The target is a bacterial protein with a type-2 cupin domain, a small beta-barrel fold. The site of interest spans several of its strands, the neighboring loops and a bit of helix, and the binder is a 121-residue nanobody. Every structure and outcome here is computed, and nothing has been measured.

Target sequence: MSNRTNLIELASSLPQAWRSHIVGEAAGANFKVVRMDGNAYPNEQHPFNEALLVIEGQINLELDGDIVQVRSGEVVIVPAGTPHAVSEGSHGTLVIIDSAA

Starting nanobody: QVQLQESGGGLVQPGGSLRLSCAASGFTFSDQFMYWVRQAPEKGLEWVSTIIPDGSFIYYADSVKGRFTVSRDNAKNTLYLQMNSLKPEDAAQYYCAKEKGDKYGSADLYRGQGTQVTVSS

Folding the sequences together gives this model.
């Protein structure tokens, strides 16, 4: 049985954007997929470092008052405790790697 | 109100089997990714498995792959975990879970009260 998943196809088929879904675990971290649909997403922050990896499209991140555009093939590490939000125009497939607990 | 009620836990010998159930209400179950997670005493929460809304793909933690099987019955709003070849390290409180998200998403999970699985010789 193959556990290979096309994350771009999976994300595009999701009925709701901006919902993270755990699809695996590696090295003690959860591996999550998100469909981005162009809409903004409210500010949040976490007590752990979080990797935001864009595998298709781009995410427009508001990081502590600054705007950072992360494009396909790029990753940003959001440090623990750093407020971040998503600005309009973010689309495609985001992979989130974060702490299980 | 989201409600998740786990059942089916108990005491088994190593190598034994258990089938857990999770009754869900208060949301459209058939639209949701559902999860099994577990927590051993004084340890963090461990992801066990994910099943997508129509049940066509299921993801397992390496520690349980080949021994555990997840299924869902969307007509009965019920999630299942068949646990075979149980090991002492599988002993934990088991929870079914869903994303806490509203329409804009969430990183956190709703989970029920859990059901205890104890594995001892």
């Amino acid at each position: 049985m193959s556990n290979r998943t096309n994350l771009i196809e999976l994300a595009s088929s999701l009925p709701q954007a901006w919902r993270s879904h755990i699809v695996g675990e590696a090295a003690g971290a959860n591996f999550k997929v998100v469909r981005m649909d162009g809409n903004a997403y409210p500010n949040e922050q976490h007590p752990f470092n979080e990797a935001l990896l864009v595998i298709e499209g781009q995410i427009n991140l508001e990081l502590d008052g600054d705007i950072v555009q992360v494009r396909s093939g790029e990753v940003v590490i959001v440090p623990a405790g750093t407020p971040h939000a998503v600005s309009e125009g973010s689309h495609g497939t985001l992979v989130i790697i974060d702490s299980a607990a | 109100q989201v409600q998740l009620q786990e059942s089916g836990g108990g005491l088994v010998q190593p190598g034994g089997s258990l089938r857990l159930s999770c009754a869900a209400s208060g949301f459209t179950f058939s639209d949701q990714f559902m999860y099994w997670v577990r927590q051993a005493p004084e340890k963090g929460l461990e992801w066990v498995s994910t099943i997508i809304p129509d049940g066509s793909f299921i993801y397992y933690a390496d520690s349980v792959k080949g021994r555990f099987t997840v299924s869902r019955d969307n007509a009965k709003n019920t999630l299942y975990l068949q646990m075979n070849s149980l090991k002492p390290e599988d002993a934990a409180q088991y929870y079914c879970a869903k994303e806490k998200g509203d329409k804009y998403g969430s990183a956190d999970l709703y989970r029920g009260q859990g059901t205890q699985v104890t594995v001892s010789s």

Numbering runs sequentially along each chain, with no antibody scheme. Each round modifies the running best, and its replacements carry forward only if the prediction improves.

## Round 1: Y35R and T50E

Binder Y35 in CDR1 becomes arginine, and T50 in CDR2 becomes glutamate. The starting design has no reliable placement on the target, so neither has contacts to describe. Relative to the start, the pair makes the predicted interaction weaker. The variant cannot be placed reliably either, which leaves the cause open.

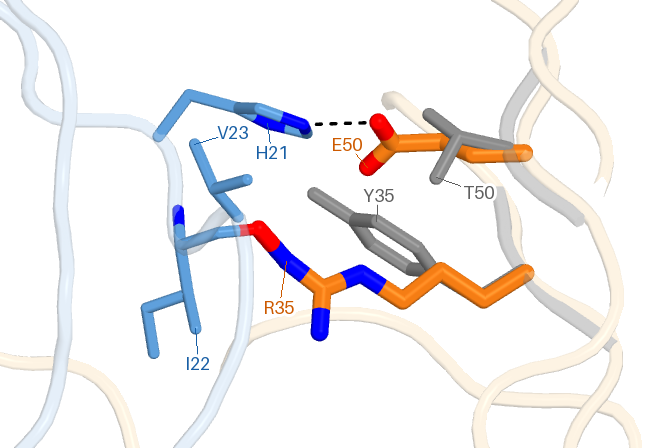
Y35R and T50E near target H21, I22 and V23, with the old binder overlaid on the new pose, old side chains gray, new ones orange and target residues blue. These views use one predicted model apiece and draw its polar contacts as dashes; the description keeps to bonds found in a majority of the models.

## Round 2: Y104M and A107S

Both replacements fall in the binder's CDR3, again with no trustworthy prior contacts. The computed verdict is an improved binder, and both carry forward.

A credible pose now appears. M104 lies against target W18, V34 and Y41, with backbone hydrogen bonds to S20, Y41 and E44, while binder S107 hydrogen-bonds to target K32. Flexible methionine may fit this aromatic patch better than tyrosine, but neither replacement can be credited alone.

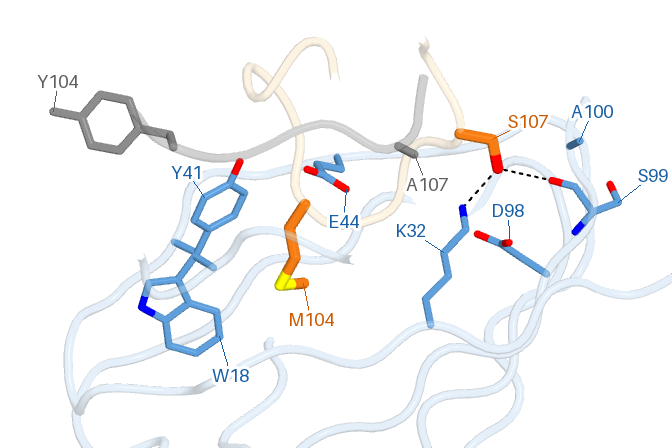
Y104M and A107S near target W18, K32, Y41 and E44, with the old binder overlaid on the new pose.

## Round 3: G105F

G105 in CDR3 offers only a backbone hydrogen bond to target E44. Per the model, G105F probably enhances recognition of the target, and it joins the running best.

F105 keeps that bond and sets its ring among target E44, E50, L52, H84 and V86, apparently filling a pocket that glycine leaves empty. Elsewhere, binder Q32 and E99 engage target R19, although the like-charged binder K98 also comes close to it. Binder S107 loses its bond to target K32.

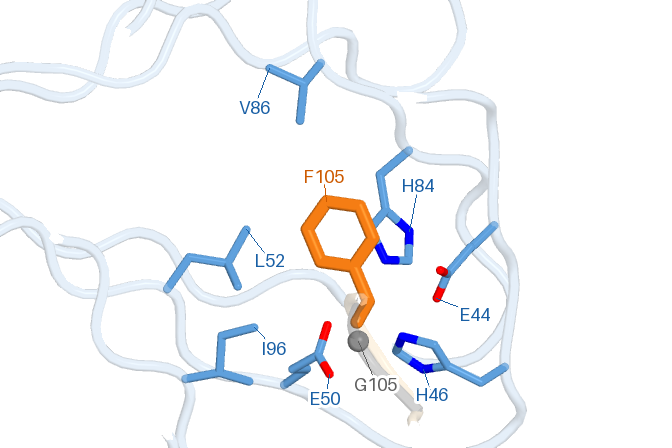
G105F among target E44, E50, L52, H84 and V86.

## Round 4: M104G and F105V

Binder M104 covers target W18, V34 and Y41, and F105 occupies the adjacent pocket. Relative to the running best, replacing them with glycine and valine makes the predicted interaction much weaker. No dependable pose remains. Removing so much hydrophobic surface probably unseats CDR3, though the two effects cannot be separated.

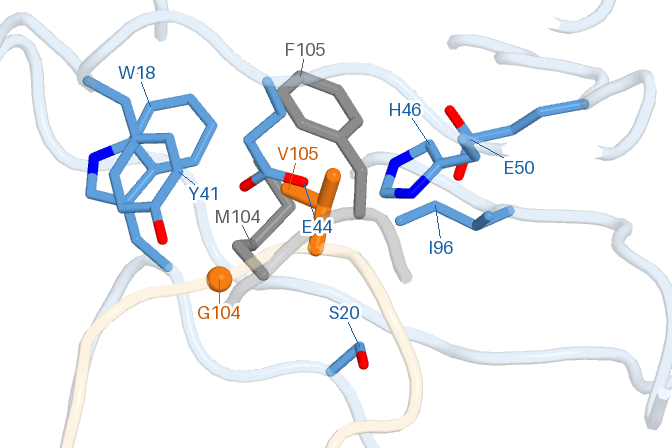
M104G and F105V near target W18, Y41, E44 and E50.

## Round 5: T50V

Binder T50 hydrogen-bonds to the backbone of target I22, and valine has a similar shape with a methyl in place of the hydroxyl. The predicted verdict on T50V is an impaired binder.

V50 only grazes target I22 and V23. Binder W47 loses contact with both, and Q32 lets go of target R19, although binder F57 and Y59 gain some contacts. The hydroxyl likely helps align the nanobody along this strand.

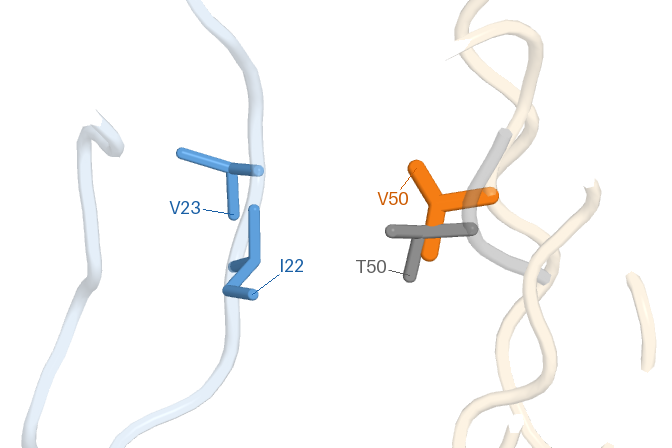
T50V beside target I22 and V23.

## Round 6: E99P

E99 in CDR3 forms a salt bridge with target R19, and both touches and hydrogen-bonds to H21. Per the model, E99P probably impairs recognition severely.

Proline merely brushes target H21, and binder Q32 loses its bond to R19. Binder S107 regains its bond to target K32, but that seems a poor exchange for a carboxylate serving both R19 and H21. Proline may also constrain the loop.

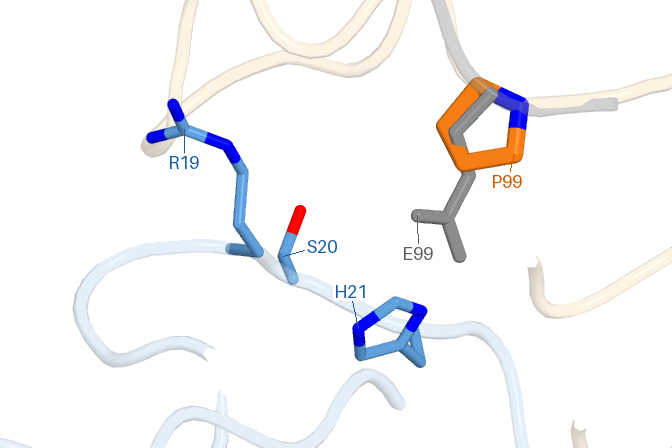
E99P beside target R19, S20 and H21.

## Round 7: F33L and S107R

F33 in CDR1 rests on target L14 and H21, while binder S107 currently hydrogen-bonds to target S20. Against the running best, F33L with S107R makes the modelled interaction far weaker. The placement becomes uncertain, so there are no new contacts to read. Losing the ring could matter, as could bringing arginine near target K32.

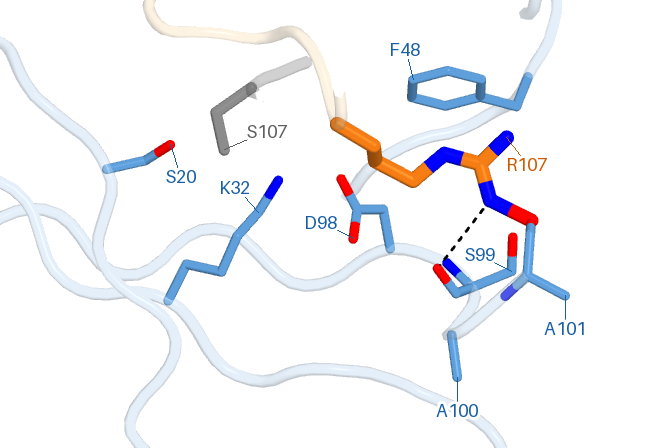
S107R near target S20, K32, F48 and D98.

## Round 8: Q32E

Binder Q32, in CDR1, hydrogen-bonds to target R19. The computed verdict on Q32E is a roughly equivalent binder, so glutamine stays.

E32 turns the hydrogen bond into a salt bridge. Since binder E99 already pairs with that arginine, the extra attraction may only offset the cost of stripping water from another charge.

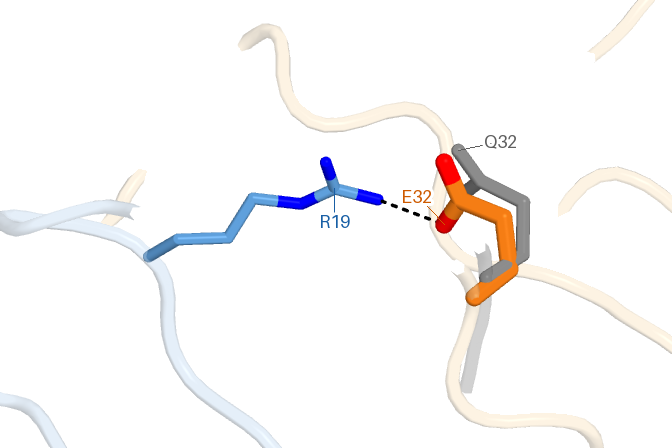
Q32E beside target R19.

## Round 9: E99Y

Here tyrosine replaces the binder glutamate that links target R19 and H21. The model suggests that E99Y greatly impairs recognition, and it gives no convincing pose. Tyrosine and proline differ widely in shape, yet both remove the negative charge, which points to a need for the carboxylate.

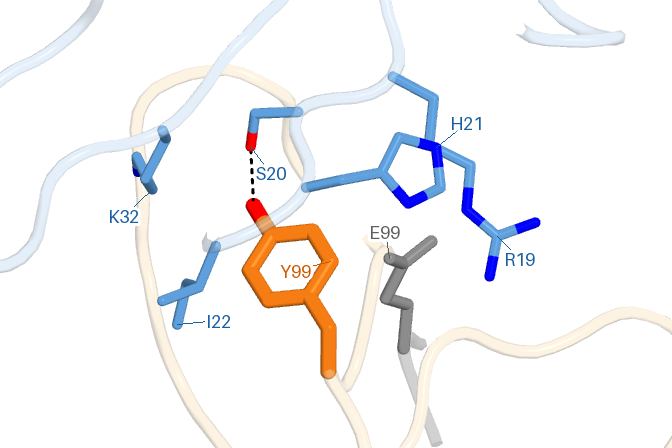
E99Y near target R19, S20, H21, I22 and K32.

## Round 10: Y59W

Y59 in CDR2 leans on target T5 and V23. Relative to the running best, Y59W makes the predicted interaction stronger, and it is kept.

Tryptophan retains both contacts, reaches target L10 in the helix and hydrogen-bonds to T5. The larger ring system seems to suit this patch by covering more nonpolar surface while still offering a polar NH.

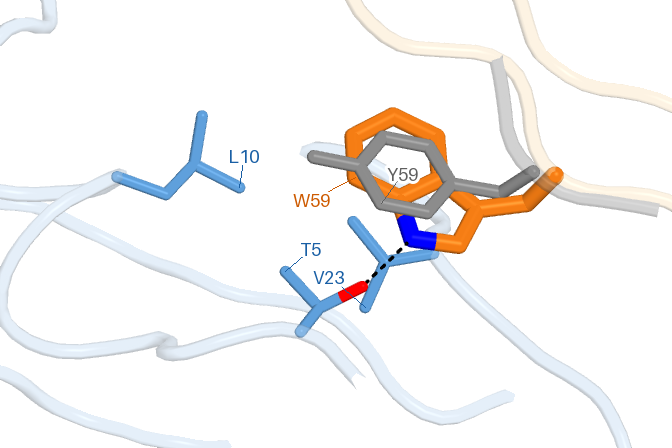
Y59W against target T5, L10 and V23.

## Round 11: L109S

L109 in CDR3 has no consistent contact with the target. The predicted verdict on L109S is an impaired binder.

Serine makes no lasting contact either, though binder E99 loses its packing against target H21. Direct contacts do not explain the result, and leucine may instead support the shape of the loop.

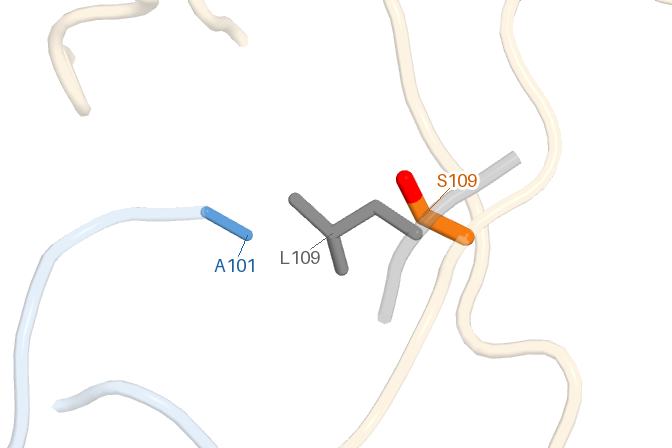
L109S with target A101.

## Round 12: F33L

This time F33L comes alone, replacing the binder ring that lies on target L14 and H21. Per the model, it probably impairs recognition by a wide margin.

Leucine touches the same residues, but binder W59 loses its hydrogen bond to target T5, and framework contacts shift. A flat ring probably fits against H21 better than a branched chain does. This replacement is costly enough alone that round 7 says little about S107R.

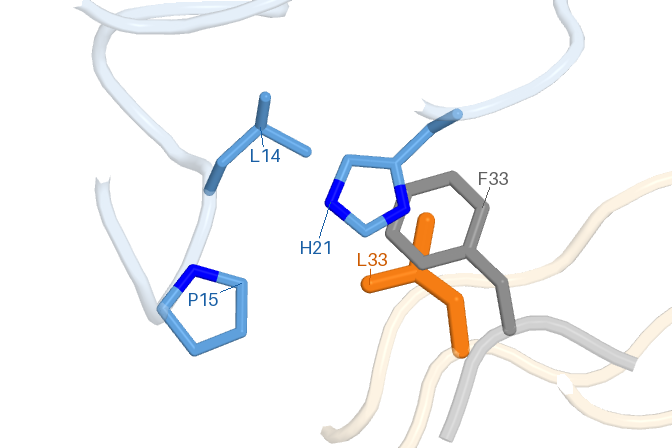
F33L against target L14, P15 and H21.

## Round 13: W59Y and F105M

Binder W59 spans target T5, L10 and V23, and F105 fills the pocket around target L52 and H84. Compared with the running best, W59Y with F105M makes the computed interaction much weaker.

Y59 gives up target L10 and the T5 hydrogen bond. M105 keeps target E44 and H84 and reaches I96, but loses E50, L52 and V86. Round 10 suggests that tyrosine accounts for some of the drop, leaving methionine's share uncertain.

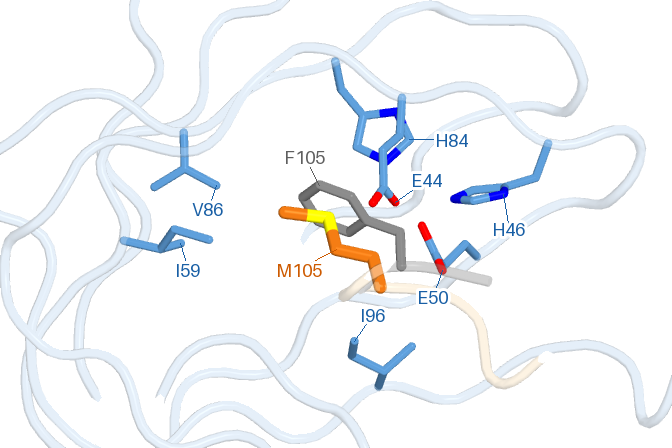
F105M among target E44, E50, H84, V86 and I96.

## Round 14: M104K

Binder M104 contacts target W18, V34 and Y41, with backbone bonds to S20, Y41 and E44. The modelled verdict on M104K is a roughly equivalent binder, and methionine stays.

Lysine still lies along target W18 and Y41 and keeps the E44 bond, while binder F105 picks up target W18 and I59. Lysine's long carbon chain plausibly stands in for methionine, and its charge may suit the aromatic rings, offsetting the loss of V34 and several backbone bonds.

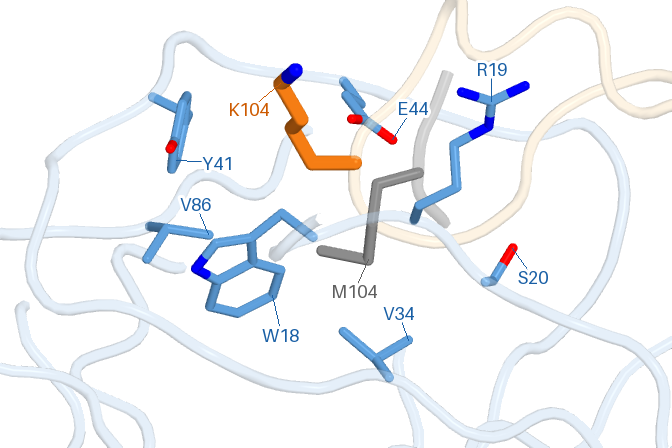
M104K near target W18, V34, Y41 and E44.

## Round 15: Y35N

Binder Y35 sits against target I22 and hydrogen-bonds to its backbone. According to the model, Y35N probably impairs recognition sharply.

Asparagine makes no sustained contact, and binder Q32 and E99 both lose their bonds to target R19. Although polar, it is likely too short to reach the strand, and it has no ring to cover I22.

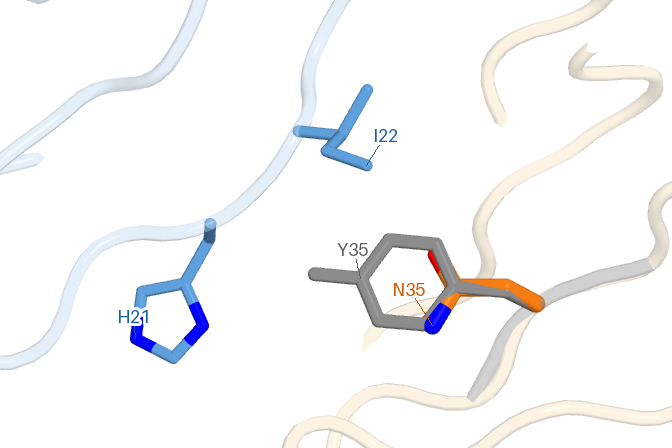
Y35N beside target H21 and I22.

## Round 16: F105L

Binder F105 touches target E44, E50, L52, H84 and V86, with backbone bonds to K32 and E44. Relative to the running best, F105L is expected to make the interaction weaker.

Leucine keeps target E44 and V86 and adds W18, but loses E50, L52, H84 and the K32 bond. Neighboring binder M104 also sheds contacts. Hydrophobicity alone seems insufficient here without the reach of the ring.

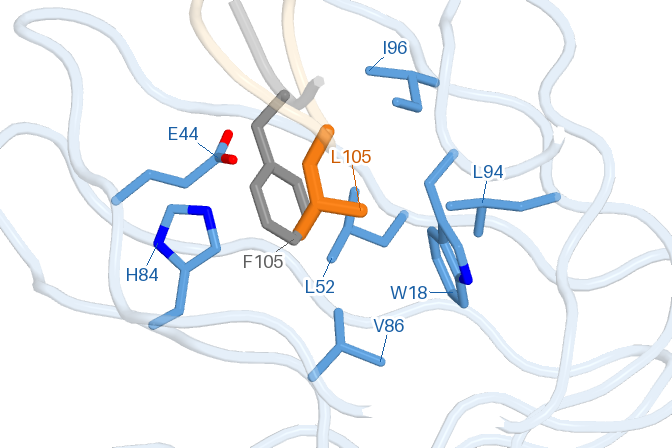
F105L among target W18, E44, L52, H84 and V86.

## Round 17: S107M

In the running best, binder S107 only skims target K32 and A101. The predicted verdict on S107M is an improved binder, and it is kept.

Methionine settles against target I22 and K32. Its longer, nonpolar side chain probably bridges the isoleucine and the lysine's carbon stem, covering surface that serine leaves open.

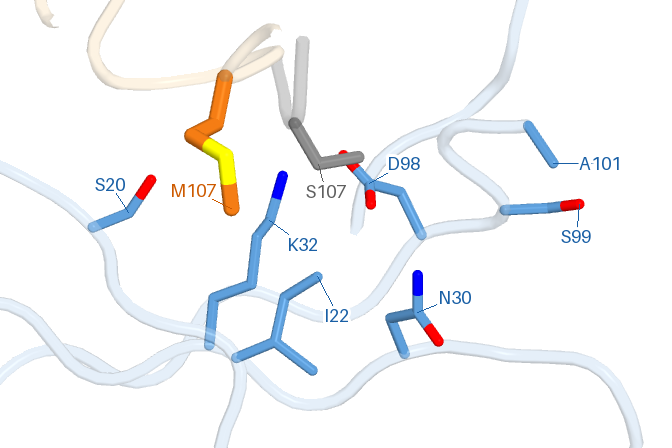
S107M near target S20, I22, N30 and K32.

## The resulting design

The overall best carries Y59W, Y104M, G105F and A107M, the last by way of serine. It is predicted to bind far better than the start, with a confidently modelled interface.

Final nanobody: QVQLQESGGGLVQPGGSLRLSCAASGFTFSDQFMYWVRQAPEKGLEWVSTIIPDGSFIWYADSVKGRFTVSRDNAKNTLYLQMNSLKPEDAAQYYCAKEKGDKMFSMDLYRGQGTQVTVSS

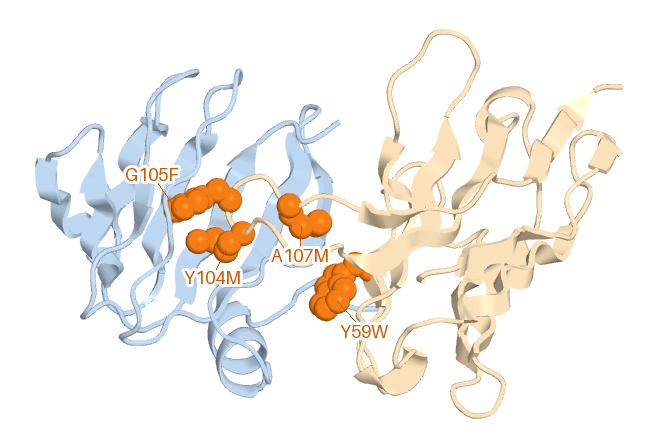
The whole final complex, with the target pale blue, the binder pale orange and side chains that differ from the start as orange spheres.

## What this target wants

The predictions favor a CDR3 with phenylalanine at 105, filling the pocket lined by target E44, E50, L52, H84 and V86. Beside it they favor a long, flexible side chain at 104, either methionine or lysine, against target W18 and Y41, and methionine at 107 against target I22 and K32.

Along the target's R19 to V23 stretch, they favor binder E99 for pairing with R19 and H21, an aromatic F33 over H21, and the hydroxyl-bearing Y35 and T50 for bonding to the I22 backbone. Tryptophan at binder 59 extends the interface to target L10, while binder 32 accepts glutamine or glutamate.

On these predictions, avoid shrinking the binder's aromatics at 33, 35 and 105, or removing the charge at 99 or the hydroxyl at 50. Keep L109 as well, since it appears to matter even without a steady contact of its own.